# Exploring a minibinder against a Pasteurellaceae antitermination protein

The target is an antitermination protein from Pasteurellaceae.

Target sequence: MRKDFGGLKLTEEQELWVKEWLYKWGAWIRSGRLDKRQVNIIGRLMQSVQPANPQDPICTDEEGLAISIVIDQFFASMDKELHFIVYGYYVNKMTTHRITTLLYDEIQPRLMRGVAGKMAHRKPSHRTVNRYVNERLDLANAIIHELLVKAFIVLRNGCQNAGNIKISY

Starting binder: DEEEIEEEAKRMAAEFKKEKTRQANERYEAAKRRAGGGSSAALAMAHFQYELSLAIIDAQVLFRYQLYLRRLRRRRRRRQ

Modelled complex:
């Protein structure tokens, strides 16, 4: 798999860490604590949002806000499709198969000139699209891991120094 | 030749950073105006969101630099 984010590949420990945070973030969103404007920016398909399960572990409001800012600010300007995949997987708890079907159904077959000039409609197979979705989700986890490390440093410093804002005169 | 490509990609990434930082600064100043100087919690939140935006911009700049390198290297190969 080609690495596009500085050549980073997550260790097993790093992957578990970021997934655990993203599962808690998804549960936090499902609990209704996210600003509705951020949810409405996120995805074209929130076809079924699972009800909040009170026993699901969730992050705090500060953590959830920080994670939402990372995901929404980064992906909305850099990759809207990946933004959709992240929300589908972690917030809506869709399987990659379900996400694949949604993306596959939106692909329009292209009329292409083939051998001997015959025209045929073609598009990638469902299996090809599923492989693509899995690769995209792996990339998203790697990007989000690096960004969450930075975000939590900012959050921790803000909590320790919440009243220590310098004012220029 | 390769040094020239890297310098051009750095310039393009710096322009991207400048514009994104300008936008983040505008959002921060607007958030401070909305706080009106009356709420330290609102000011702390505005500062937190600003600092996080700067960290995200740094990551975006890294991706843009790699994108620009690929484009410039591909263009060089076509000319050779």
């Amino acid at each position: 798999m080609r690495k596009d984010f500085g050549g980073l590949k997550l260790t097993e420990e790093q992957e578990l860490w970021v997934k655990e945070w993203l599962y808690k973030w998804g549960a936090w969103i499902r609990s209704g604590r996210l600003d509705k404007r951020q949810v409405n920016i996120i995805g074209r398909l929130m076809q079924s949002v699972q009800p909040a399960n009170p026993q699901d572990p969730i992050c705090t409001d500060e953590e959830g806000l920080a994670i939402s800012i990372v995901i929404d600010q980064f992906f909305a300007s850099m990759d809207k499709e990946l933004h959709f995949i992240v929300y589908g997987y972690y917030v809506n708890k869709m399987t990659t198969h379900r996400i694949t079907t949604l993306l596959y159904d939106e692909i329009q077959p292209r009329l292409m000139r083939g051998v001997a000039g015959k025209m045929a409609h073609r598009k990638p197979s469902h299996r090809t699209v599923n492989r693509y979705v899995n690769e995209r989700l792996d990339l998203a986890n790697a990007i989000i891991h690096e960004l969450l490390v930075k975000a939590f440093i900012v959050l921790r410093n803000g909590c320790q120094n919440a009243g220590n804002i310098k004012i220029s005169y | 030749d390769e040094e020239e490509i890297e310098e051009e990609a750095k310039r393009m990434a710096a322009e991207f950073k400048k514009e994104k930082t300008r936008q983040a600064n505008e959002r921060y100043e607007a958030a401070k105006r909305r706080a009106g100087g009356g709420s330290s919690a609102a000011l702390a939140m505005a500062h937190f969101q600003y600092e996080l935006s700067l960290a995200i911009i740094d990551a975006q700049v890294l991706f843009r630099y790699q994108l620009y390198l690929r484009r410039l290297r591909r263009r060089r190969r076509r000319r050779q």

Every structure and outcome here comes from computational prediction, and none from measurement.

The first mutant combines M45D, F48I and F63I, all on the binder's second helix. Met45 touches target Leu65, Phe48 rests against target Ala66, Val154 and Leu155, and Phe63 meets target Phe5, Phe74, Met78 and Ile143. The mutant underperforms the starting design in silico and yields no reliable binding pose. Placing a charge beside a leucine while shrinking two aromatic residues probably costs hydrophobic contact, though no single replacement can be blamed.

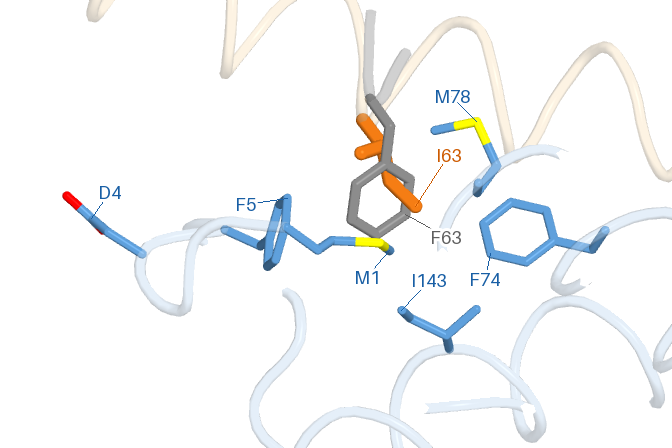
F63I near target Phe5, Phe74, Met78 and Ile143, with the old side chain in gray, the new one in orange and target residues in blue. Dashes in these pictures mark polar contacts in a single prediction; the discussion ignores those that don't recur across predictions.

S53N changes a binder serine that hydrogen-bonds to target Gln73. Predicted binding is about the same, so the starting design remains the running best. Asn53 only grazes Gln73, while binder Arg64 gains contact with target Met78. The hydrogen bond may be worth little, or the new contact may offset its loss.

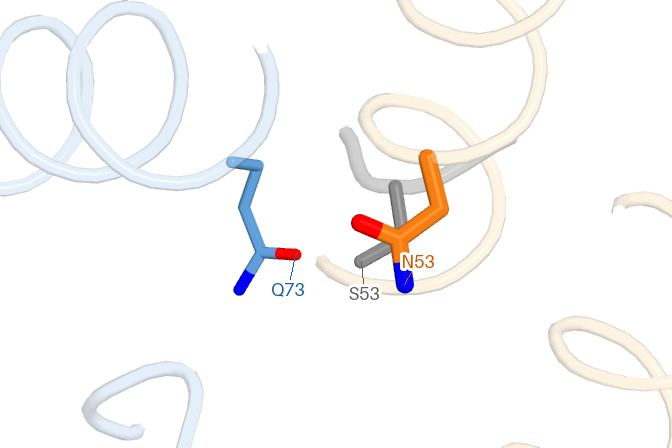
S53N beside target Gln73.

Next come R27Q, I56Y and A59L. Arg27, on the binder's first helix, has no lasting target contact. Ile56 lies against target Ile69, Val70, Gln73 and Phe74, and Ala59 against target Phe74 and Leu147. In silico, the mutant roughly ties with the running best and is set aside. The binder shifts, with Tyr56 hydrogen-bonding to the backbone of Val70 and Phe74 and Leu59 touching Leu147. Losses elsewhere, including the bond from binder Ser53 to Gln73, may cancel these gains.

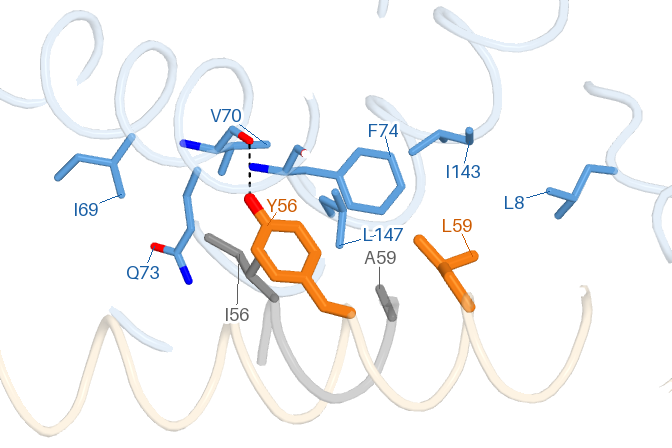
I56Y and A59L with target Val70, Gln73, Phe74 and Leu147.

I56Y alone replaces the same isoleucine, beside target Val70 and Phe74. It is predicted to weaken binding, and no dependable pose emerges. Tyrosine is probably too bulky for this spot in the original arrangement. Its earlier companions apparently compensated, perhaps by letting the helix settle differently.

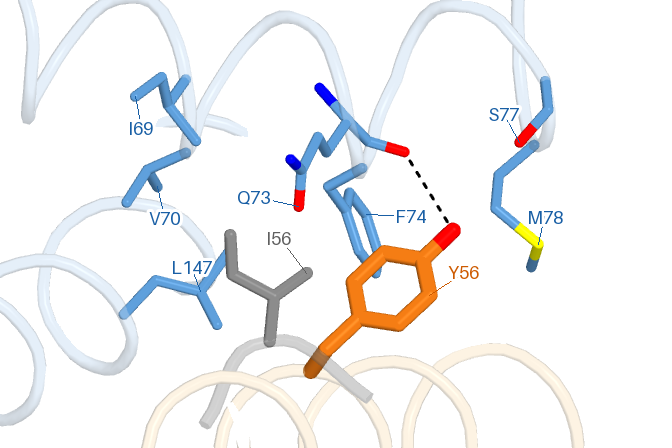
I56Y with target Ile69, Val70, Gln73 and Phe74.

A59V enlarges the binder alanine facing target Phe74 and Leu147. This mutant outperforms the start by a wide margin in silico and becomes the running best. Val59 keeps those neighbors and reaches target Glu146 and Lys150, suggesting that its branched side chain fills space alanine left empty. Binder Asp58 also meets Lys150, although binder Met45 leaves target Leu65 and Ser53 loses its hydrogen bond.

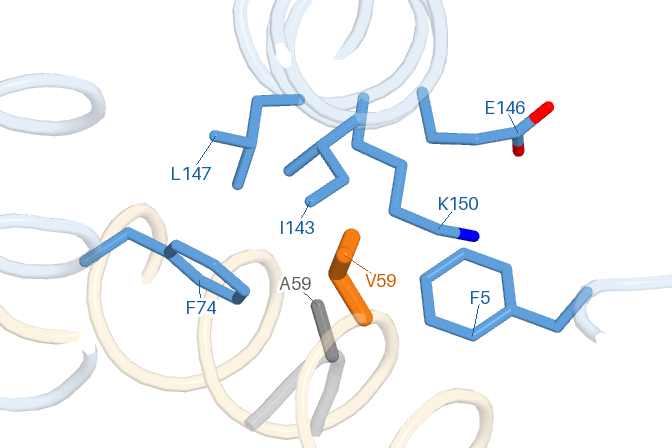
A59V among target Phe74, Glu146, Leu147 and Lys150.

Q49Y replaces a binder glutamine that only brushes target Ile69. Predicted binding holds steady, and the replacement is not kept. The tyrosine ring makes fuller contact with Ile69, but that seems to add little in this setting.

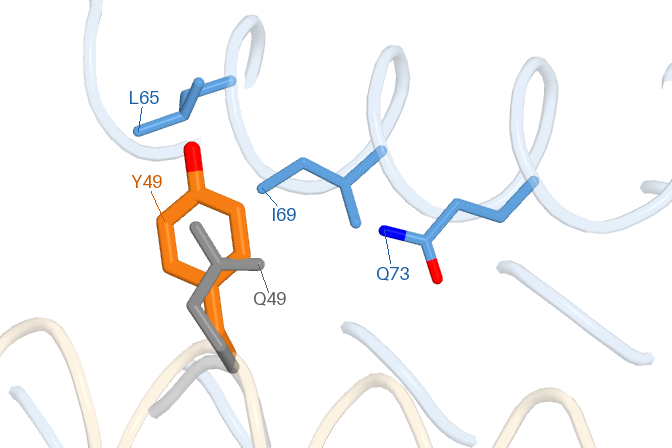
Q49Y near target Leu65, Ile69 and Gln73.

Q49W, I56M and L62M arrive together. In the running best, Gln49 skims target Ile69, Ile56 touches target Val70, Gln73 and Phe74, and Leu62 has no consistent partner. The combination is predicted to weaken binding greatly. With no trustworthy pose, the cause is uncertain, but a bulky tryptophan or a longer, unbranched side chain at position 56 could disturb the fit.

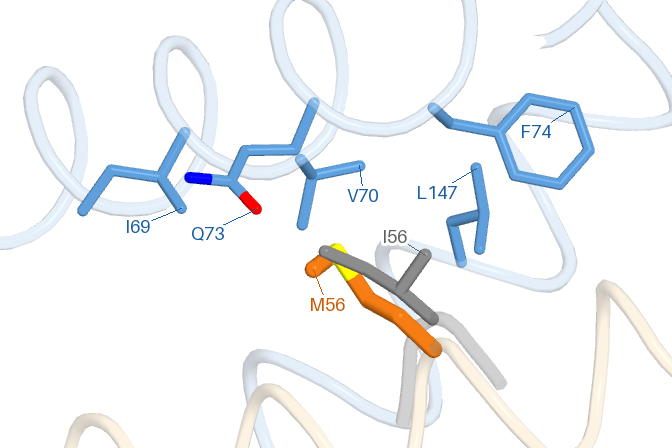
I56M with target Val70, Gln73 and Phe74.

Another mutant carries E51W, V59F and Q66Y. Binder Glu51 touches target Val154, Val59 sits among target Phe74, Glu146, Leu147 and Lys150, and Gln66 meets target Phe5 and Gly6. It underperforms heavily in silico, and the binder cannot be placed with confidence. Phenylalanine may overfill the space that suits valine, though either of the other aromatic replacements could contribute.

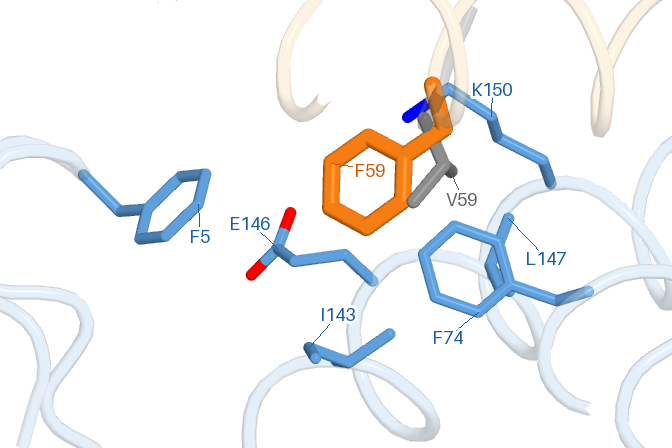
V59F among target Phe74, Glu146, Leu147 and Lys150.

Q66R changes only the binder glutamine next to target Phe5 and Gly6. The computed result is level with the running best, so glutamine stays. Arg66 touches target Asp4 and Phe5 without forming a salt bridge, which looks like an even trade of contacts.

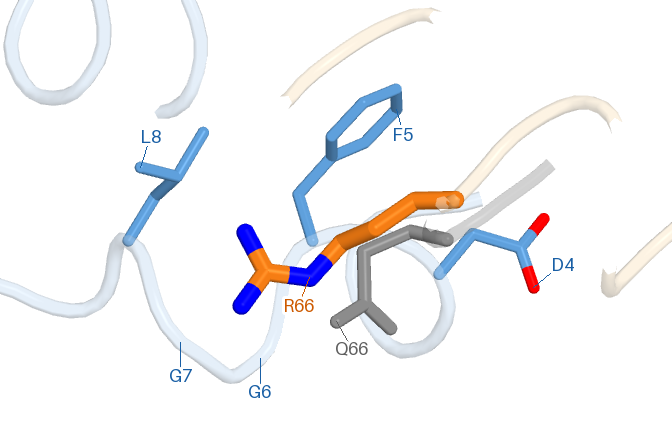
Q66R near target Asp4, Phe5 and Gly6.

L52F replaces a binder leucine nestled among target Ala66, Ile69, Val70, Ala151 and Val154. The mutant underperforms in silico. Phe52 has the same neighbors, but the binder moves. Leucine probably fills this hydrophobic hollow already, so a rigid ring may fit only by displacing the helix.

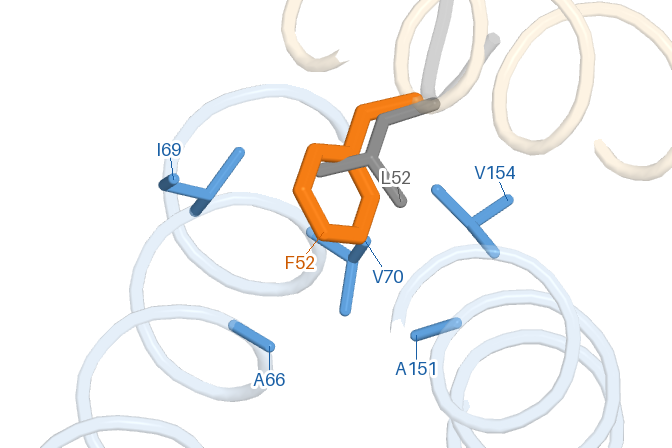
L52F among target Ala66, Ile69, Val70, Ala151 and Val154.

H47L, I56M and V59A follow. Binder His47 makes no stable target contact, while Ile56 and Val59 both border target Phe74, with Val59 also reaching target Glu146, Leu147 and Lys150. Binding is predicted to weaken sharply, and no convincing pose is found. Undoing the helpful valine is a likely cause. I56M has now appeared in two poorly performing combinations, but neither isolates its effect.

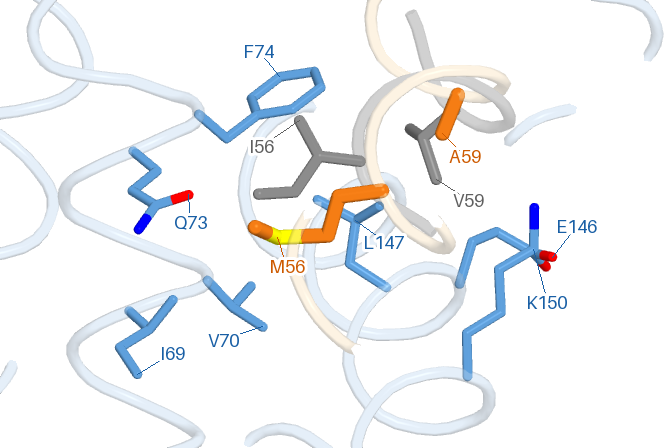
I56M and V59A with target Val70, Phe74, Leu147 and Lys150.

I56V trims one carbon from the binder isoleucine against target Val70, Gln73 and Phe74. It is predicted to strengthen binding and joins A59V in the running best. Val56 retains those partners, binder Met45 returns to target Leu65, and binder Ser53 and Gln60 hydrogen-bond to target Gln73 and Ser77, respectively. The smaller side chain plausibly lets the helix sit more comfortably, with the benefit appearing at other positions.

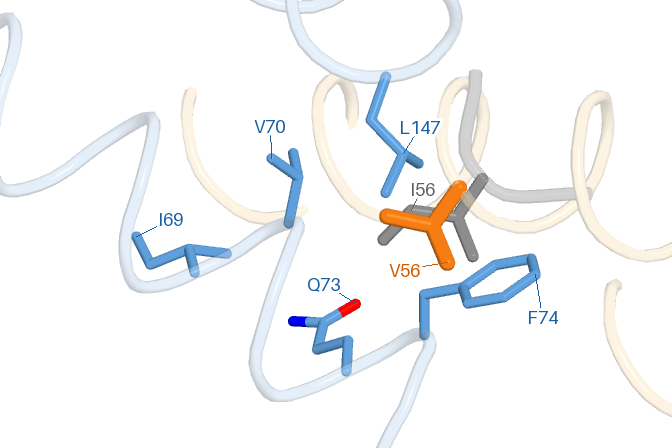
I56V with target Val70, Gln73 and Phe74.

L62R puts a positive charge in place of a binder leucine with no regular target partner. The mutant performs about the same in silico and is not carried forward. Arg62 forms a salt bridge with target Glu146, while binder Asp58 loses touch with target Lys150. That loss, or the cost of drawing charged groups away from water, may cancel the benefit.

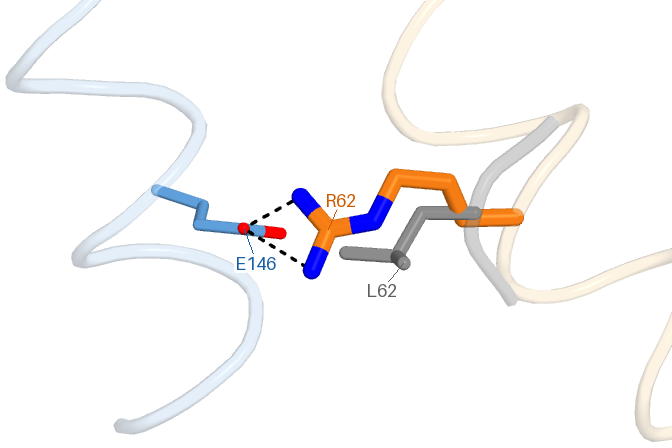
L62R beside target Glu146.

Q49Y returns alongside F63V and Q66L. Binder Gln49 has only glancing contact with target Ile69, Phe63 touches target Phe5, Leu8 and Ile143, and Gln66 touches target Gly6. The mutant outperforms the running best in silico, and all three replacements are kept. Tyr49 lies against target Ile69 and Gln73, hydrogen-bonding to the latter. Val63 meets target Phe5, Phe74, Met78 and Ile143, Leu66 covers Phe5 and Leu8, and binder Leu67 also reaches Phe5. A better hydrophobic fit around Phe5 could explain the gain. However, Q49Y made no difference alone only before I56V was present, so credit here belongs to the group.

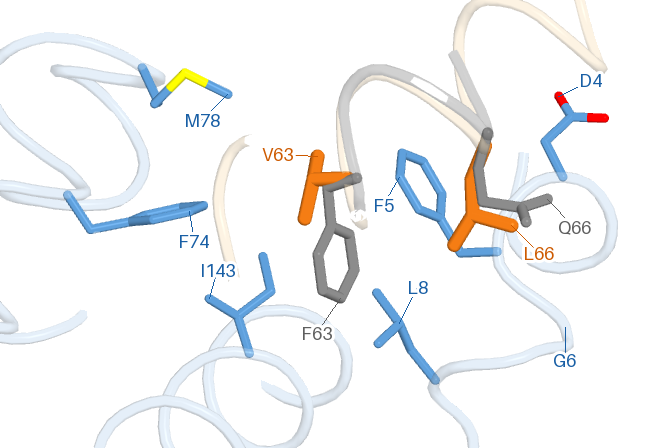
F63V and Q66L with target Phe5, Leu8, Phe74, Met78 and Ile143.

R70K replaces a binder arginine that leans on target Asp4 and forms a salt bridge with it. Predicted binding is essentially unchanged, and arginine stays. Lys70 preserves the salt bridge, suggesting that either positive side chain serves here.

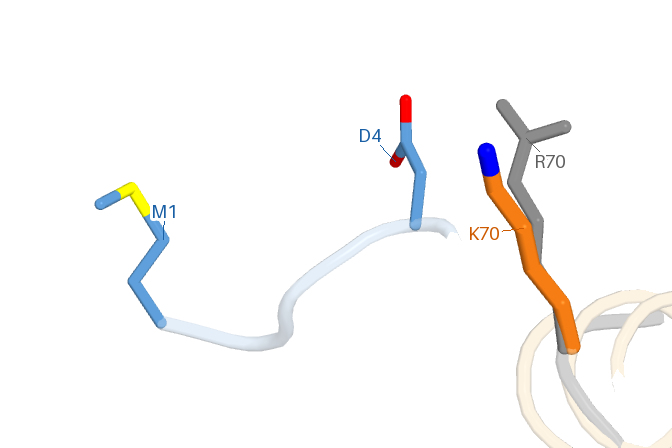
R70K near target Met1 and Asp4.

The best design overall carries Q49Y, I56V, A59V, F63V and Q66L, and it far outperforms the start in silico.

Final binder: DEEEIEEEAKRMAAEFKKEKTRQANERYEAAKRRAGGGSSAALAMAHFYYELSLAVIDVQVLVRYLLYLRRLRRRRRRRQ

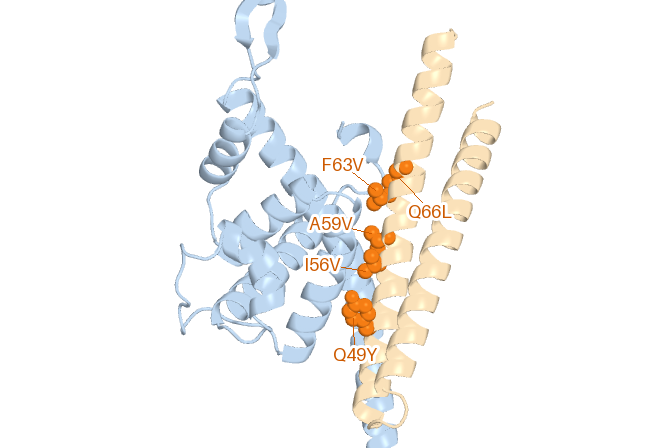
The final complex, with the target in pale blue, the binder in pale orange and side chains that differ from the start as orange spheres.

Against this target, the predictions favor one long helix with a closely fitted hydrophobic face. At its center, they prefer leucine at binder position 52, against target Val70 and Ala151, and valines at positions 56 and 59, around target Phe74 and Leu147. Single replacements support each of these choices. Binder Met45 and Phe48 extend the face toward target Leu65 and Leu155. Binder Val63 and Leu66 cover the patch around target Phe5 and are favored as a set with Tyr49.

Polar contacts line this face in the model, with binder Tyr49 and Ser53 bonding to target Gln73, Gln60 to target Ser77, and a positive residue at position 70 pairing with target Asp4. An added salt bridge to target Glu146 brings no predicted gain. The predictions argue against lone aromatic replacements at positions 52 and 56 and, less certainly, against methionine at 56, phenylalanine at 59 and a negative charge at 45. Above all, they favor matching size to the available space, which means growing from alanine at position 59 and shrinking from isoleucine at position 56.